# Mutating a minibinder against a Pseudomonas thioredoxin family protein

A cysteine followed by two prolines marks one edge of the site on this target, a thioredoxin family protein from Pseudomonas. The binder is a 66-residue miniprotein. All structures and effects on binding are computed, not measured.

Target: MSMISLHNPFTLKSLLERYEHHRPSLLLIRSESCPPCVELHPQLETLAGQWPRVDFYEFNVDTCADPQQDFELTQLFQWWGVKYLPSQIFLATGLTPDIISTRRLDVIERKLHALSRPAADLTPPGIQPR

Starting binder: MKFSKKNLKLFKKFRRLIKKLRKKSYKTAKKIIKKLAKKEGDEEIANLIGIYLNLIFSRSDVDFID

Predicted structure:
Amino acid sequence: MSMISLHNPFTLKSLLERYEHHRPSLLLIRSESCPPCVELHPQLETLAGQWPRVDFYEFNVDTCADPQQDFELTQLFQWWGVKYLPSQIFLATGLTPDIISTRRLDVIERKLHALSRPAADLTPPGIQPR
Amino acid sequence: MKFSKKNLKLFKKFRRLIKKLRKKSYKTAKKIIKKLAKKEGDEEIANLIGIYLNLIFSRSDVDFID
Repeated sequence: MSMISLHNPFTLKSLLERYEHHRPSLLLIRSESCPPCVELHPQLETLAGQWPRVDFYEFNVDTCADPQQDFELTQLFQWWGVKYLPSQIFLATGLTPDIISTRRLDVIERKLHALSRPAADLTPPGIQPR
Repeated sequence: MKFSKKNLKLFKKFRRLIKKLRKKSYKTAKKIIKKLAKKEGDEEIANLIGIYLNLIFSRSDVDFID
């Protein structure tokens, strides 16, 4: 499974403000000029294949080309608490978005396990090493 | 986003400055930008400019302590 790319701040805002999420989701905030992001991105692509019941999204901040888009994106980040790159945002129905900034895959996996707890009954055999 | 025309104008000013500073070290650029943004007397815009600075420099290895 590959990550779903978001292309503009409007789509990003819509995802973050959504109350209902079809599945638990992980959103990676990244840039191509961010060395930890470049290192983490292929690791998250692999991880997405190991978590088929989680939707993986990415937003490349480099797609915001003009000053107004940069302003709007930065305001969105200020509102939600995104301060650094890379950042990970965990989303699920009825939960407040959970934002962390890490390059450690084990930290991200721990968050995914916690996020999928409500779906444990829906994942036979959900006790697999994921 | 018509929250404030003044804030958009200030953001554009700092955006240009930050982009000119991108070849300097993060530490140097941060010192310059935080000092200038603080002189505007508006914590909301100063915090916003600080976030944009981090986006341009993308330095996840830097401990951020306020």

Every mutation is in the binder. Each mutant is built from and compared with the reference, the best design so far.

## Mutant 1

L8 rests on target F71, while loop residues D63 and I65 have no lasting contacts. What do L8K, D63Y and I65L do together?

Prediction: Predicted binding is greatly reduced. K8 still meets target F71, Y63 grazes P36, L85 and P86, and L65 reaches Y84 and S101. A charge beside an aromatic ring may be costly, but no mutation is isolated.

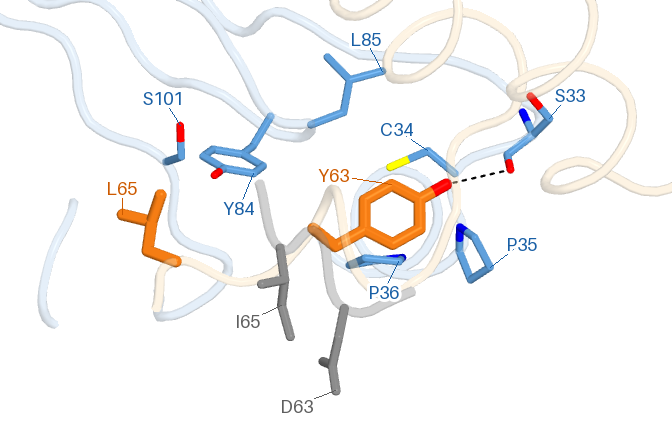
D63Y and I65L near target P36, Y84 and S101, with old side chains gray, new ones orange and target residues blue. Each close-up shows one of several predicted models, with close polar atoms joined by dashes; the text counts only contacts that most of the models share.

## Mutant 2

F11, in helix 1, lies against target D70, F71 and T74; S60 brushes P36, L85 and P86. How does F11M with S60T fare?

Prediction: The pair is predicted to be very harmful. No reliable pose emerges, so new contacts cannot be read, and either mutation could be responsible.

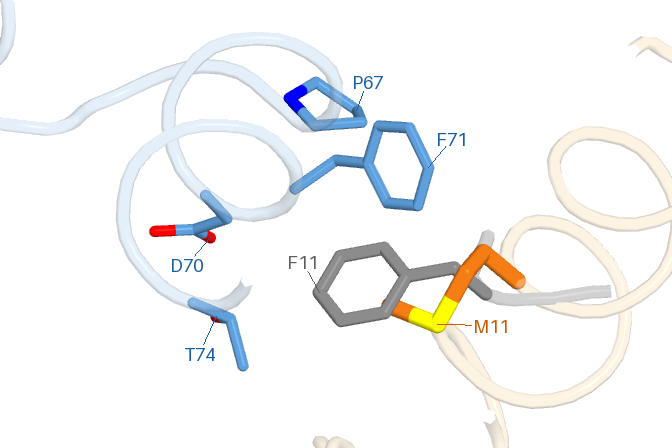
F11M overlaid on the reference pose, near target D70, F71 and T74.

## Mutant 3

In helix 3, L48 touches target F71, T74, Q75 and Q78, and Y52 hydrogen-bonds to D70. What follows from L48F and Y52N?

Prediction: Predicted affinity falls sharply, and the binder's placement is uncertain. Phenylalanine may crowd the interface, or asparagine may be too short to replace tyrosine.

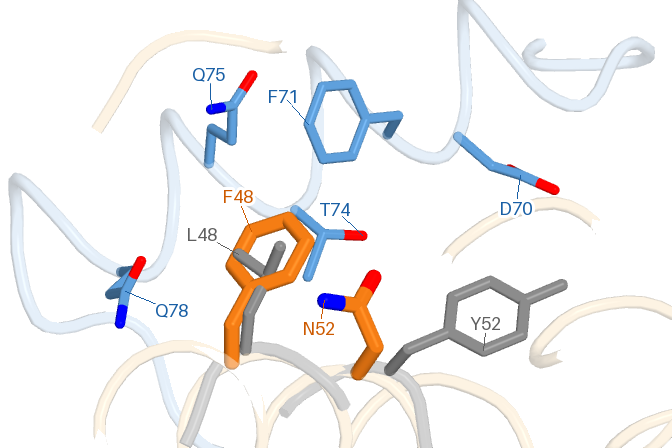
L48F and Y52N overlaid on the reference pose, near target D70, F71 and Q78.

## Mutant 4

I65 has no consistent partner on the target. What does I65L do alone?

Prediction: It is predicted to be harmless, and the reference stays. L65 finds no partner either. This points to L8K or D63Y behind mutant 1's loss.

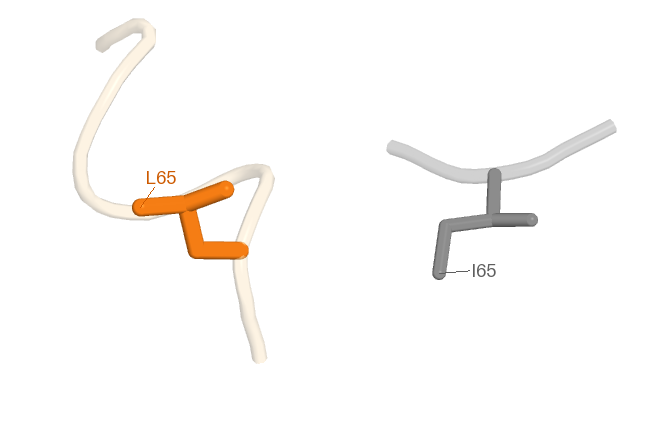
I65L, with no target residue close enough to draw.

## Mutant 5

R59, in helix 3, skims target Y84 and L85. Does R59K matter?

Prediction: Predicted binding is essentially unchanged, so R59 stays. K59 meets target S31 and S33 and forms a salt bridge with D62. Either positive side chain seems acceptable.

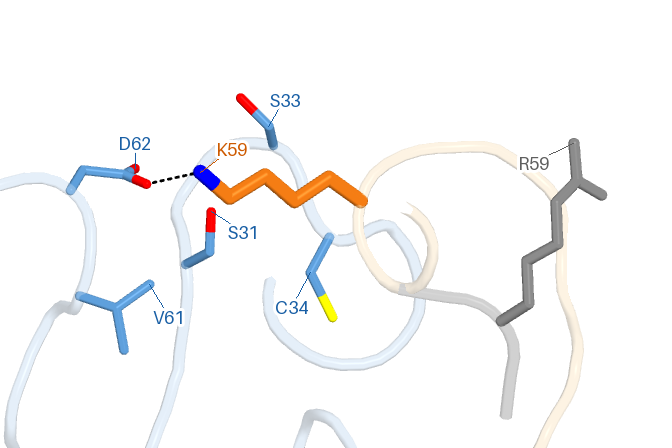
R59K near target S31, S33 and D62.

## Mutant 6

F11 covers target D70, F71 and T74. What happens with F11M alone?

Prediction: It is predicted to impair binding severely, leaving no dependable pose. This suffices to explain mutant 2. Methionine is hydrophobic but flexible, and probably cannot replace the ring's broad, rigid face.

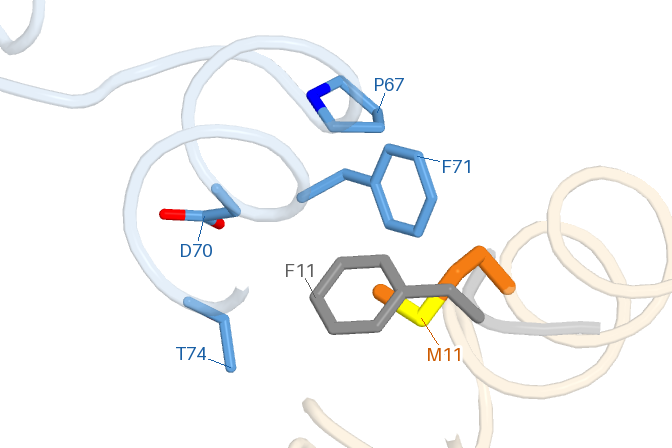
F11M overlaid on the reference pose, beside target P67, D70, F71 and T74.

## Mutant 7

Y52 leans on target D70 and hydrogen-bonds to it. How does Y52R compare?

Prediction: Predicted affinity falls steeply, although R52 forms a salt bridge with target D70. Binder R15 already pairs with that aspartate, so another positive charge may offer less than tyrosine's ring and hydroxyl.

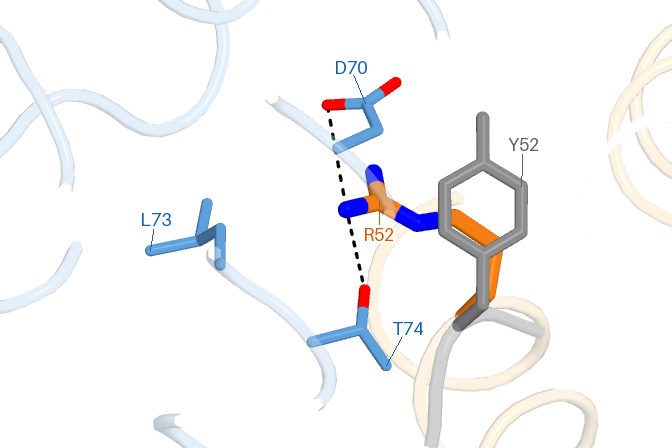
Y52R near target D70, L73 and T74.

## Mutant 8

R22 in helix 1 and E43 in helix 3 lack regular target contacts; L55 sits against target F77 and L85. What do R22I, E43P and L55I do?

Prediction: The combination is predicted to improve binding and becomes the reference. I55 keeps both partners, I22 and P43 have none, and binder M1 and F3 gain target W79 and Q75, respectively. Isoleucine may fit the hydrophobic patch better, but the other mutations could act through the binder's fold.

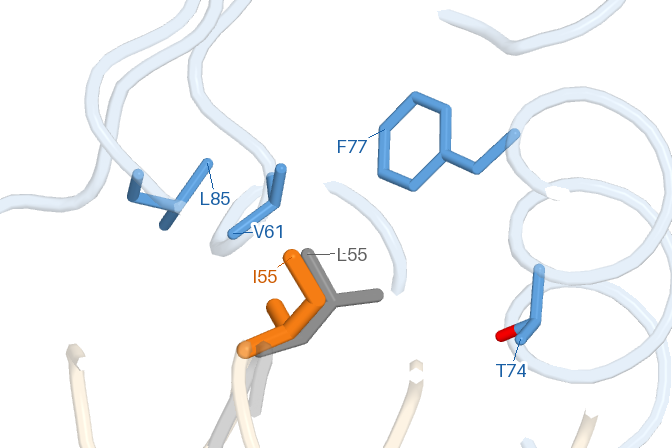
L55I near target F77 and L85.

## Mutant 9

K19, in helix 1, holds no target contact, while I55 touches target F77 and L85. What about K19Y with I55V?

Prediction: Predicted binding is much reduced. Y19 stays unengaged, and V55 adds target K83 and Y84. Smaller valine may fill the patch less snugly, though K19Y cannot be excluded.

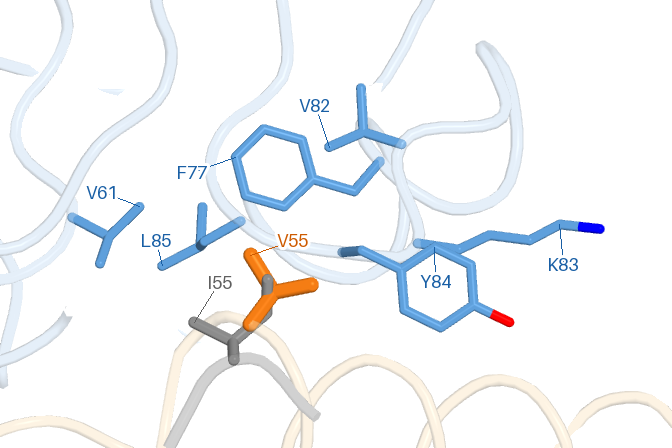
I55V near target F77, K83, Y84 and L85.

## Mutant 10

I65 still lacks a lasting partner. What does I65L do in this reference?

Prediction: It is predicted to strengthen binding and is carried forward. L65 now settles against target P86, S101 and T102. Given mutant 4, leucine's benefit seems to depend on the rest of the binder, perhaps through the tail's position.

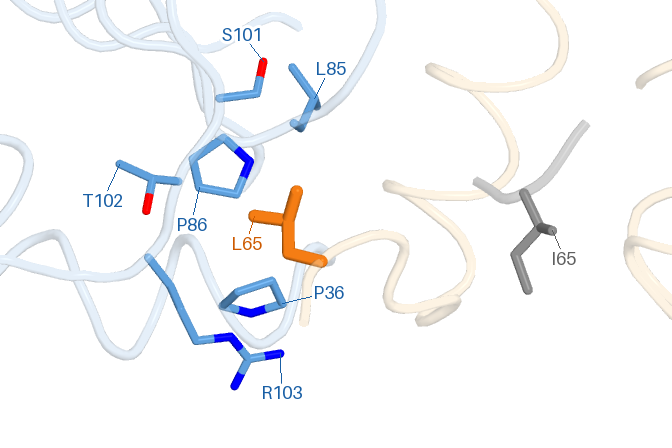
I65L near target P86, S101 and T102.

## Mutant 11

M1, in the N-terminal loop, touches target Q75 and W79. What is the effect of M1Q?

Prediction: It is predicted to weaken binding substantially. Q1 loses both partners, and hydrogen bonds from binder E44 and N47 to target Q78 disappear. Polar glutamine probably suits the tryptophan surface less well.

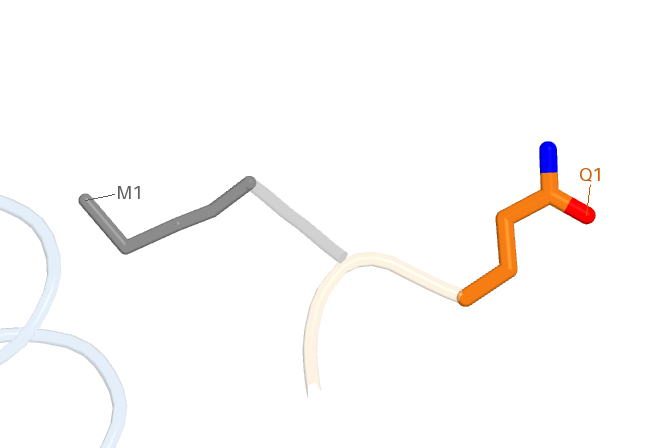
M1Q, with no target residue within drawing distance.

## Mutant 12

M1 meets target Q75 and W79, and nearby F3 meets F71. How do M1Q and F3Y fare together?

Prediction: Again, predicted affinity falls a long way. Y3 touches target F71 and Q75, but Q1 is unattached, and binder R59 loses its bonds to target S33 and D62. F3Y does not rescue M1Q; its own effect is unclear.

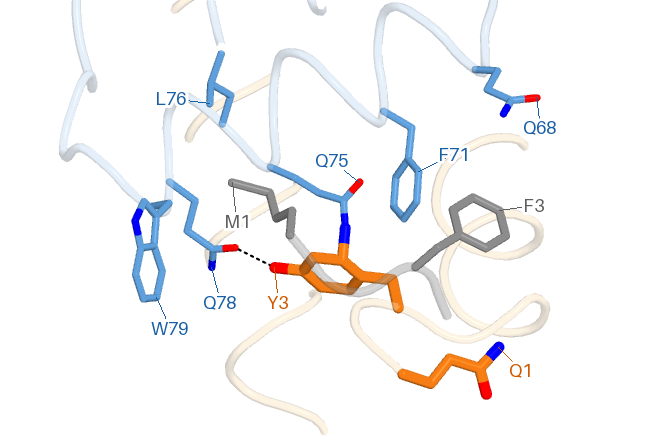
M1Q and F3Y near target F71, Q75 and W79.

## Mutant 13

I51, in helix 3, lies against target T74 and Q78. What does its isomer do in I51L?

Prediction: The swap is predicted to be very harmful. L51 adds target F77, but binder F11 loses T74, and E44 and N47 lose their hydrogen bonds to Q78. Leucine's different branching may shift the helices against the target.

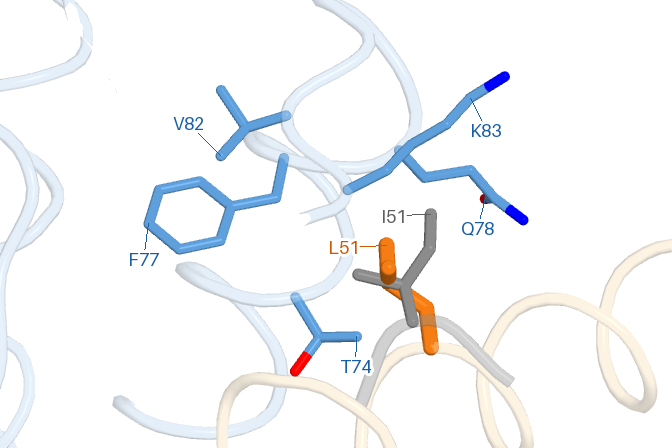
I51L near target T74, F77 and Q78.

## Mutant 14

K12, in helix 1, touches target P67, and loop residue D61 touches P35. What comes of K12I and D61G?

Prediction: Predicted binding is improved, making this the reference. I12 keeps target P67, while G61 only grazes S33 and P35. Binder S58 gains a hydrogen bond to target L85's backbone, and L65 reaches R103. Isoleucine may suit proline's nonpolar ring, or glycine may let the tail settle.

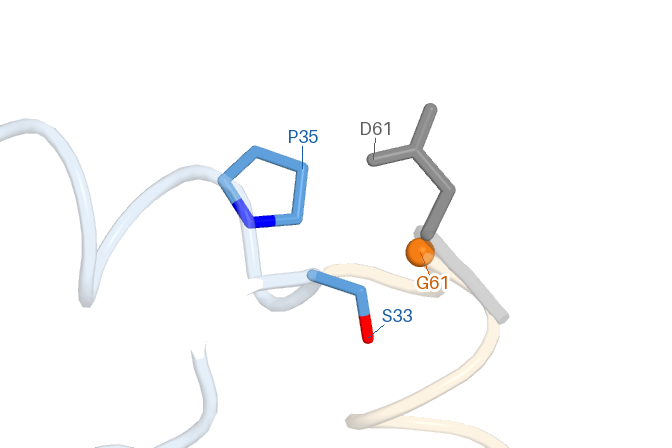
D61G near target S33 and P35.

## Mutant 15

F3 brushes target F71, and F11 spans D70, F71 and T74. What do F3W and F11L do?

Prediction: They are predicted to impair binding heavily. W3 rests on target F71, but L11 retains only F71, and binder L48 loses it. Losing the ring at 11 is the likelier cause, given mutant 6, though F3W may contribute.

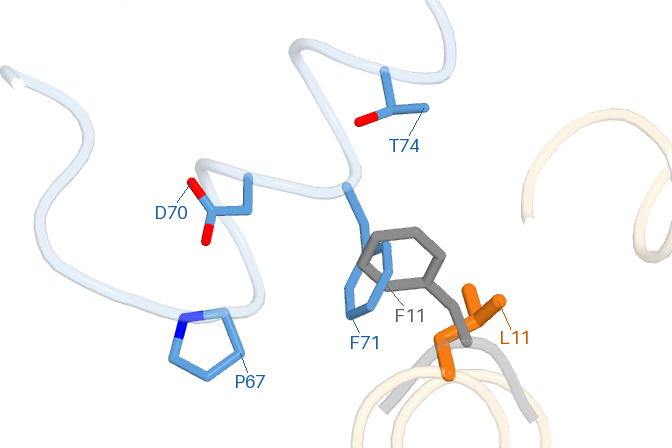
F11L near target D70, F71 and T74.

## Mutant 16

F64, in the tail, lies against target Y84. What is the effect of F64W?

Prediction: Predicted binding is greatly reduced. W64 holds no lasting contact, suggesting that the larger ring cannot occupy phenylalanine's place.

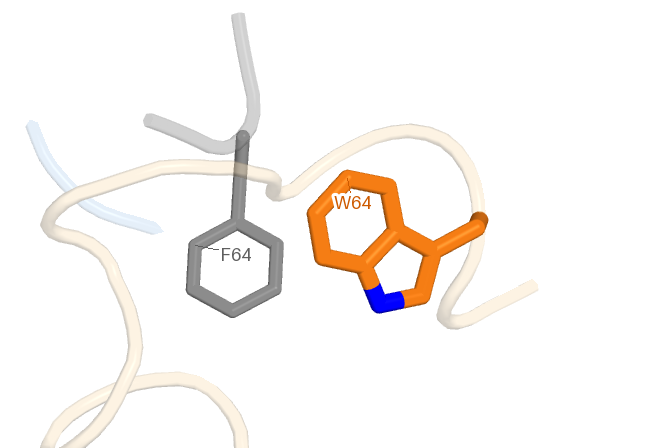
F64W, with no target residue near enough to show.

## What this target wants

The best design is mutant 14, carrying K12I, R22I, E43P, L55I, D61G and I65L. Its modelled interface is confident, and its predicted binding is far better than the starting binder's.

Final binder: MKFSKKNLKLFIKFRRLIKKLIKKSYKTAKKIIKKLAKKEGDPEIANLIGIYLNIIFSRSGVDFLD

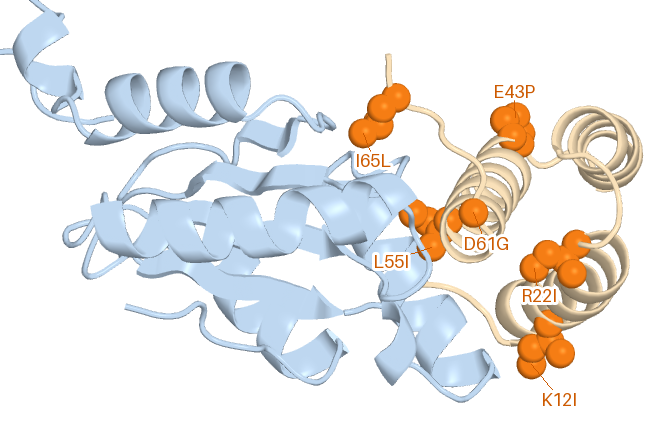
The final complex, with target pale blue, binder pale orange and side chains that differ from the start as orange spheres.

Against the target helix bearing D70, F71, T74 and Q78, the predictions favor phenylalanine at binder position 11, isoleucine at 51 and tyrosine at 52. L8 and L48 add hydrophobic contact, and R15 pairs with target D70, though none of these is tested alone.

Toward the target's loops, they favor phenylalanine at 64 against Y84 and, in the later background, leucine at 65 beside P86. Arginine or lysine at 59 can pair with target D62. Isoleucine at 55, against target F77 and L85, is supported only in combination, as are I12, I22, P43 and G61.

The predictions argue against F11M, I51L, Y52R and F64W, and also M1Q, although M1 is not among the final design's contacts. Here a good fit appears to matter more than added bulk or an extra salt bridge.